# Residue replacements in an antibody Fv against deazaflavin-dependent nitroreductase

The target, deazaflavin-dependent nitroreductase: MSDGKDWNTSIIEEFRANEGRVGGQFAGAPMLLLHHRGRKSGREMVAPLMYQADENDPDTVYVFASKAGAPVDPEWYHNLRAAGRAEIERGTDRYAVTVEVVTGAERDRIYAEQARRYPGFADYERQTAGIRTIPVVALRRA

The starting Fv, numbered sequentially along each chain: VH: EVTLKESGPALVKPTQTLTLTCTFSGFDLDDNGMVVGWIRQPPGKALEWLANIFYNDEKQYNPSLKNRLTISKDTSKNQVVLTMTNMDPVDTATYYCARVSLGYFYVWGQGTMVTVSS VL: DIQMTQSPSSLSASVGDRVTITCLASEDIYKSLAWYQQKPGKAPKLLIYAASTLRSGVPSRFSGSGSGTDYTLTISSLQPEDFATYYCQQADDLPLTFGGGTKVEIK

Structure prediction before any mutation:
Amino acid sequence: MSDGKDWNTSIIEEFRANEGRVGGQFAGAPMLLLHHRGRKSGREMVAPLMYQADENDPDTVYVFASKAGAPVDPEWYHNLRAAGRAEIERGTDRYAVTVEVVTGAERDRIYAEQARRYPGFADYERQTAGIRTIPVVALRRA
Amino acid sequence: EVTLKESGPALVKPTQTLTLTCTFSGFDLDDNGMVVGWIRQPPGKALEWLANIFYNDEKQYNPSLKNRLTISKDTSKNQVVLTMTNMDPVDTATYYCARVSLGYFYVWGQGTMVTVSS
Amino acid sequence: DIQMTQSPSSLSASVGDRVTITCLASEDIYKSLAWYQQKPGKAPKLLIYAASTLRSGVPSRFSGSGSGTDYTLTISSLQPEDFATYYCQQADDLPLTFGGGTKVEIK
Repeated sequence: MSDGKDWNTSIIEEFRANEGRVGGQFAGAPMLLLHHRGRKSGREMVAPLMYQADENDPDTVYVFASKAGAPVDPEWYHNLRAAGRAEIERGTDRYAVTVEVVTGAERDRIYAEQARRYPGFADYERQTAGIRTIPVVALRRA
Repeated sequence: EVTLKESGPALVKPTQTLTLTCTFSGFDLDDNGMVVGWIRQPPGKALEWLANIFYNDEKQYNPSLKNRLTISKDTSKNQVVLTMTNMDPVDTATYYCARVSLGYFYVWGQGTMVTVSS
Repeated sequence: DIQMTQSPSSLSASVGDRVTITCLASEDIYKSLAWYQQKPGKAPKLLIYAASTLRSGVPSRFSGSGSGTDYTLTISSLQPEDFATYYCQQADDLPLTFGGGTKVEIK
């Protein structure tokens, strides 16, 4: 068992102590902290997520509701869709974002690039084929 | 398709420096998320991780070998180079390079056997 | 360092058998665990990562499970091509470390 802290808490602490960088297995991976609110409970939560920056707009990032290939979407995705807005921490910056679910050919292009960089995403897509399409969510600075 | 291939000497004398080159294709090590690593396996024994090098030139070394290892990249040649100083007969092993993602070794080279003997 | 203890070190089995291999981590690795297959004279091949995610092209008879410190690789119906040595590896913390291996042999 960890030193009395859960794994997310440890990642969040490392992120904040190192200007948004997380080491170990996530070294070199672009990470953000998503602040989201439970759509029923109202409880505020923080989720560390890998993101892909938009190639042209520095104020747009994409996150992936992959949940490691699980057959259901993660709760943060449902929470973001319900709220339409959130806050993220990225590097040393914390700011409000709007939420857009990316669809169609644009979703496929963004997902394919993620899978090229991180092969596990191709495996997640295979595991969910015929079950769900993994959402790609654009987070744009408000 | 991602491929990797190790090259270097098959025989090294004790105290010499080993230089191994990993030549890869199917990806650009300057692209975000790209990582190449080195692993060795003594004959009949388990695998041991040595080092990783990242697209942004960040490096990770096995601390048990940190003072002996140097990893570098030449992305114009699609190469990663590992050097290991002060070789000893216990370093006799097959040396592999691999495409790494999130600490997992997704694609491996065929390996190159290095024997350390006088 | 996170020590990975793999058991058994070897086993004999027949085609069609269900095979279970266990990997024990010295501390919680939060499902950051991979399984590799290695045939003699060949490089290892990634089968499973993140404890239970099957690598593309790996037959569905392979499955991984576990959490915390205890992880399992299962082959539901052993095939002739599955006779090999299997290694677990943790990716939670540096140094990246492997188990000692499990050799699966023909009975």

All structures here were predicted, and every binding outcome was inferred from them rather than measured.

## 1. Heavy-chain S101L

Heavy-chain S101L brought a large predicted loss in binding relative to the starting Fv, which remained the template. This CDR-H3 serine had brushed target R117, Y118 and P119, and with leucine the complex could not be modelled reliably. There was probably too little room for the larger side chain.

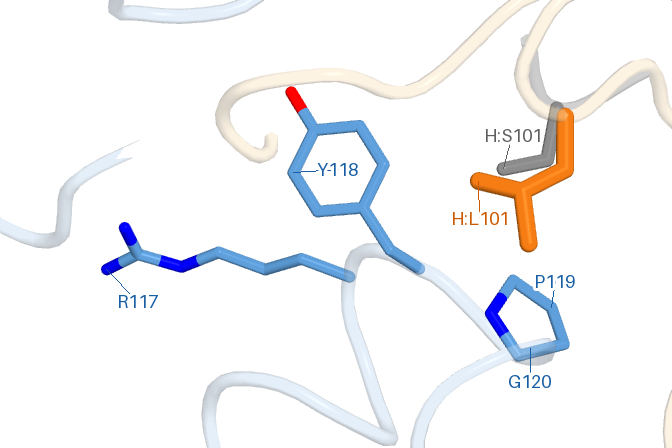
Heavy-chain S101L overlaid on the template's pose, with the old side chain gray, the new one orange and target R117, Y118, P119 and G120 blue. Only one of the repeated predictions is pictured each time, with dashes for its possible hydrogen bonds; the text counts only contacts that most of the models share.

## 2. Heavy-chain S101E

The variant containing heavy-chain S101E was predicted to bind far more loosely. It too lacked a dependable pose, although target R117 offered an opposite charge nearby. With both a hydrophobic and an acidic replacement failing, size seemed the common problem.

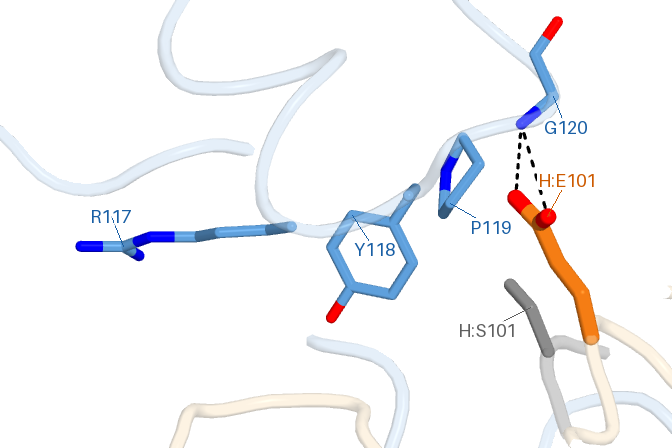
Heavy-chain S101E beside target R117, Y118, P119 and G120.

## 3. Heavy-chain M34D

According to the prediction, heavy-chain M34D in CDR-H1 greatly diminished binding. Methionine had rested against target R116, whereas the aspartate variant could not be placed with confidence. Aspartate can pair with arginine, but this position probably needed methionine's reach and nonpolar surface.

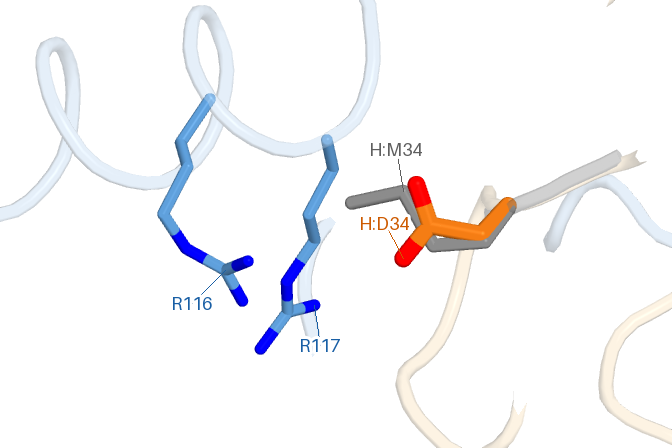
Heavy-chain M34D with target R116 and R117.

## 4. Light-chain D92Y

Light-chain D92Y in CDR-L3 produced tighter predicted binding, and this variant became the template. Aspartate had made glancing contact with target W7 and Q25, and tyrosine did the same while also brushing target G24. So small a change in contacts did not explain the gain, though removing a charge beside the tryptophan ring may have helped.

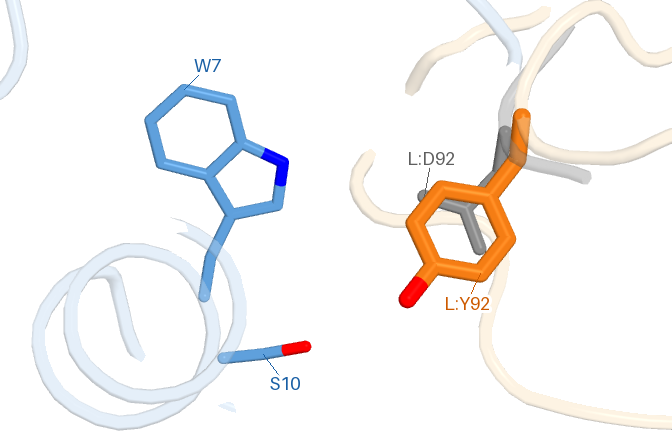
Light-chain D92Y with target W7 and S10.

## 5. Heavy-chain D31A

Heavy-chain D31A made no appreciable difference to computed binding, and the template kept its aspartate. This CDR-H1 residue had lain against target R116 and formed a salt bridge with it, while alanine only grazed the arginine. The bridge apparently contributed little, as often happens when water competes for both charges.

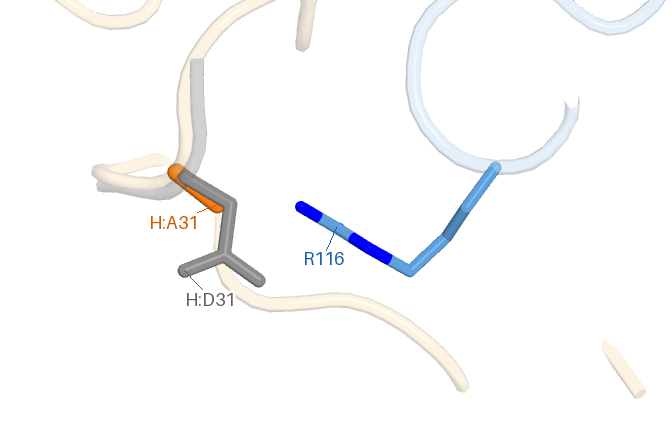
Heavy-chain D31A beside target R116.

## 6. Heavy-chain S101L

Made on the template carrying light-chain Y92, the heavy-chain S101L variant was again predicted to bind far more loosely. Serine here sat snugly against target P119, and leucine once more left the pose uncertain. That close approach supported the idea of a cramped site.

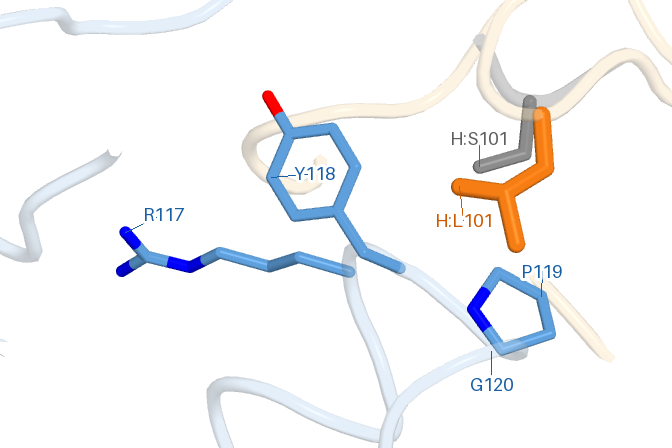
Heavy-chain S101L overlaid on the template's pose, near target R117, Y118, P119 and G120.

## 7. Light-chain Y92L

In the model, light-chain Y92L had little effect on binding, so tyrosine stayed. Where tyrosine had skimmed target W7, G24 and Q25, leucine settled against W7 and made a hydrogen bond to Q25, backbone to backbone. These closer contacts brought no clear advantage, but the result suggested that an aromatic ring was not required.

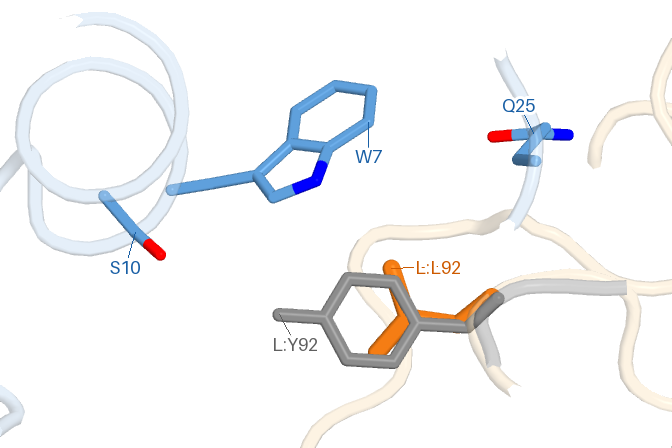
Light-chain Y92L with target W7, S10 and Q25.

## 8. Light-chain R55K

Light-chain R55K in CDR-L2 left predicted binding essentially unaltered and was not carried forward. Arginine had formed a salt bridge with target D123, while lysine made only marginal contact with target D123 and R126. Either a nearby positive charge was enough, or the bridge had been worth little.

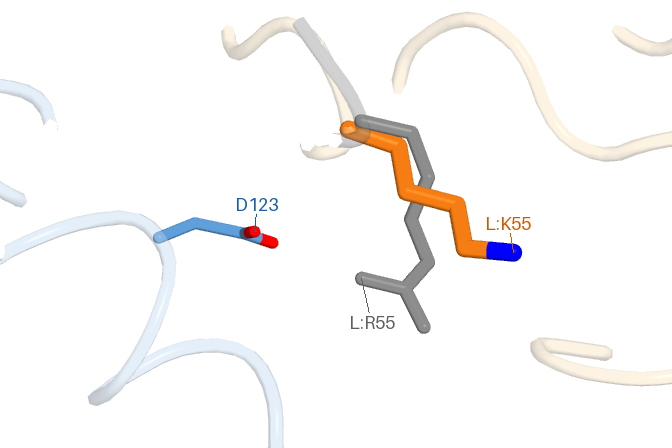
Light-chain R55K beside target D123.

## 9. Light-chain Y92H

Light-chain Y92H had no clear consequence for modelled binding, and the template was unchanged. Histidine kept tyrosine's faint contacts with target G24 and Q25 but lost the one with W7. Since tyrosine, leucine and histidine fared alike, the earlier gain probably came from removing aspartate.

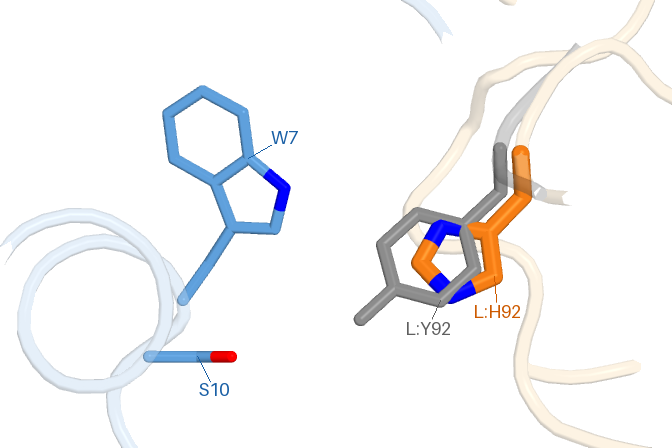
Light-chain Y92H with target W7 and S10.

## 10. Heavy-chain S101E

With light-chain Y92 in place, the sequence containing heavy-chain S101E was still predicted to bind far more loosely than the template. Serine had fitted against target P119, and glutamate gave no trustworthy pose to inspect. Both larger residues had now failed in both backgrounds, consistent with a need for a small side chain.

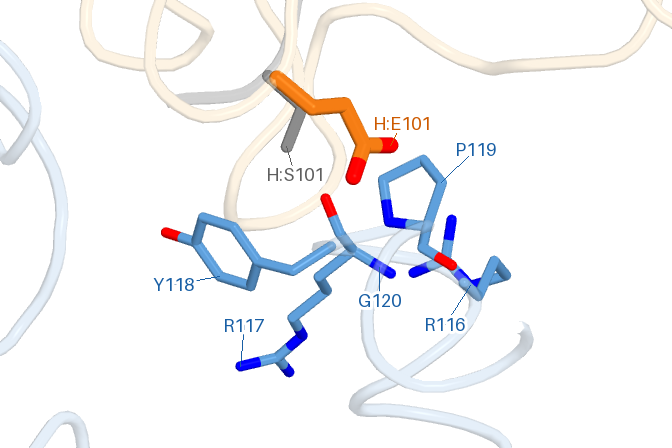
Heavy-chain S101E overlaid on the template's pose, near target R116 through G120.

## 11. Heavy-chain Q60Y

By the model's account, heavy-chain Q60Y in CDR-H2 diminished binding, and glutamine was retained. It had lightly touched the target loop at G24 and A27, whereas tyrosine pressed against A27. The contacts did not account for the loss, although a rigid ring may have suited this edge less well than a flexible polar chain.

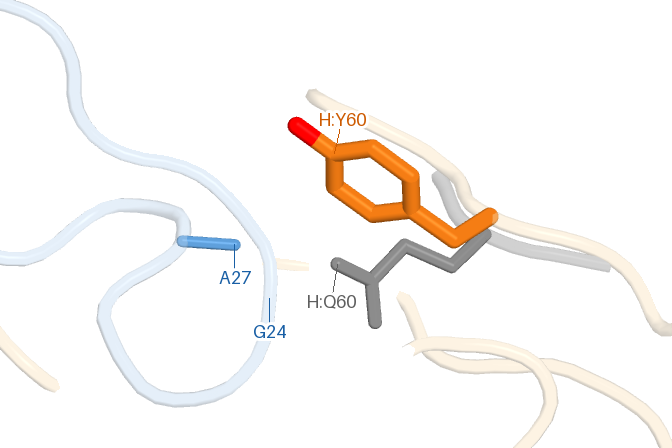
Heavy-chain Q60Y with target G24 and A27.

## 12. Heavy-chain L102T

Heavy-chain L102T in CDR-H3 produced much weaker predicted binding and was dropped. Leucine had nestled among target F26, M50 and Y118 while its backbone hydrogen-bonded to target Q25. Threonine lost those interactions and merely leaned on Q25. It was probably too short and too polar to fill that hydrophobic patch.

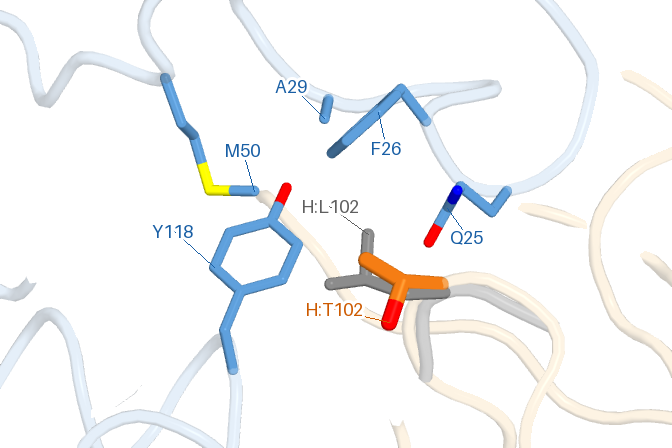
Heavy-chain L102T among target Q25, F26, A29, M50 and Y118.

## 13. Light-chain S32A

Light-chain S32A in CDR-L1 made little difference to predicted complex formation, and serine stayed. Its hydrogen bond to target Q25 gave way to a slight touch from alanine. The hydroxyl seemed dispensable, perhaps because the bond only just repaid the cost of displacing water.

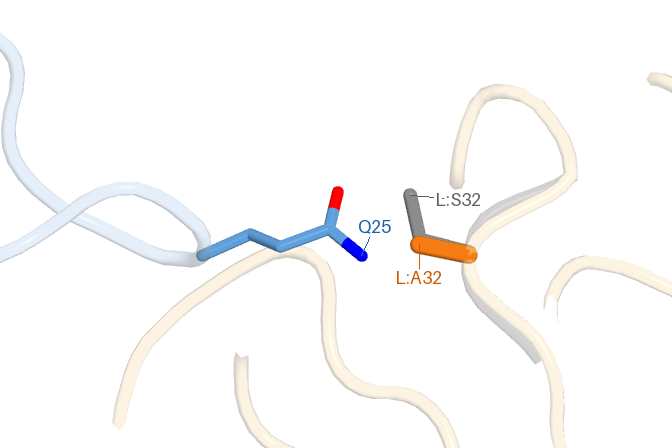
Light-chain S32A beside target Q25.

## 14. Heavy-chain N32V

The variant containing heavy-chain N32V was predicted to bind more tightly and became the template. Asparagine at this CDR-H1 position had lain against target R117, and valine kept that contact while adding target P30. Elsewhere, heavy-chain F54 lost its packing with target G28. The nonpolar fit between valine and the proline ring plausibly outweighed that loss.

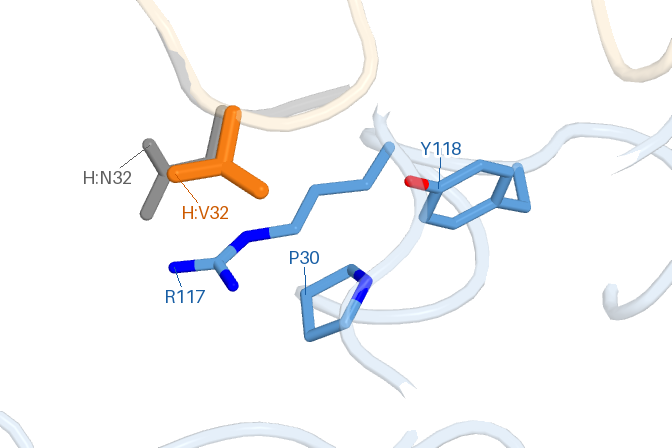
Heavy-chain N32V with target P30, R117 and Y118.

## 15. Heavy-chain R99L

The prediction for heavy-chain R99L in CDR-H3 was diminished binding, so arginine was kept. It had hydrogen-bonded to the backbone of target R117 and lain along target P119, while leucine made no persistent contact with the target. Heavy-chain M34 gained packing against target R117, but this apparently could not replace arginine's reach and hydrogen bond.

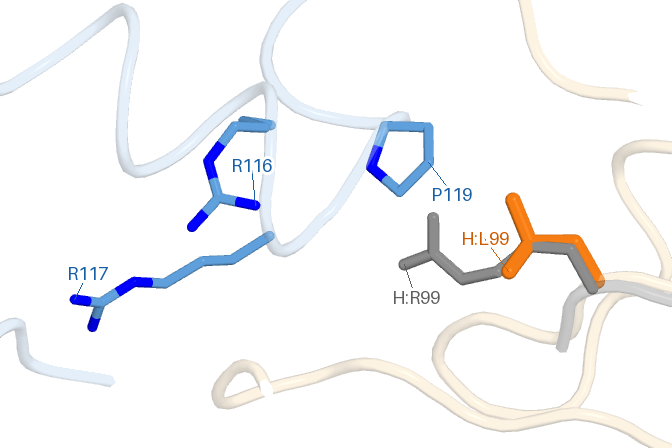
Heavy-chain R99L with target R116, R117 and P119.

## 16. Light-chain L54R

Light-chain L54R in CDR-L2 gave essentially unaltered predicted binding and was not adopted. Both residues hydrogen-bonded to target R126 through their own backbone, which probably explained the tolerance. The new arginine put a like charge near R126 without evident cost.

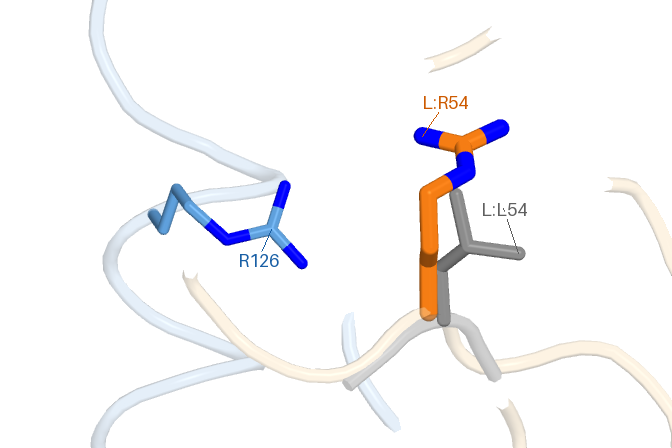
Light-chain L54R beside target R126.

## The final design and what the predictions favored

The best design carried light-chain D92Y and heavy-chain N32V. Its interface was modelled with confidence, and it was predicted to bind far better than the starting Fv.

Its sequence: VH: EVTLKESGPALVKPTQTLTLTCTFSGFDLDDVGMVVGWIRQPPGKALEWLANIFYNDEKQYNPSLKNRLTISKDTSKNQVVLTMTNMDPVDTATYYCARVSLGYFYVWGQGTMVTVSS VL: DIQMTQSPSSLSASVGDRVTITCLASEDIYKSLAWYQQKPGKAPKLLIYAASTLRSGVPSRFSGSGSGTDYTLTISSLQPEDFATYYCQQAYDLPLTFGGGTKVEIK

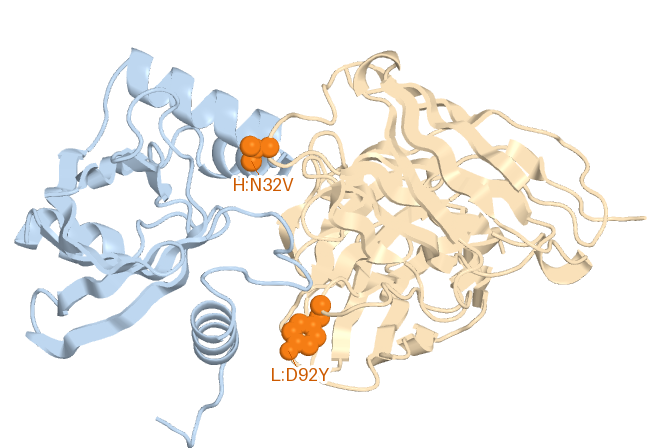
The whole final complex, with the target pale blue, the Fv pale orange and the side chains from light-chain D92Y and heavy-chain N32V as orange spheres.

The predictions favored an interface centred on CDR-H3. They called for a hydrophobic leucine at heavy-chain 102 against target F26, M50 and Y118, a small serine at heavy-chain 101 against target P119, and a long hydrogen-bond donor, heavy-chain R99, reaching the backbone of target R117. In CDR-H1 they preferred nonpolar side chains, with heavy-chain V32 against target P30 and R117 and heavy-chain M34 against target R116.

The light-chain positions tested were more permissive. Tyrosine, leucine and histidine served about equally at light-chain 92, near target W7, where aspartate was less favorable. The salt bridges from heavy-chain D31 and light-chain R55, and the hydrogen bond from light-chain S32, could each be given up singly at little predicted cost.

The predictions argued against enlarging heavy-chain S101, putting a short polar residue at heavy-chain 102, exchanging heavy-chain R99 for leucine or placing tyrosine at heavy-chain 60. Despite the neighbouring target arginines, they also strongly disfavored the acidic replacements at heavy-chain 34 and 101, where fit appeared to matter more than complementary charge.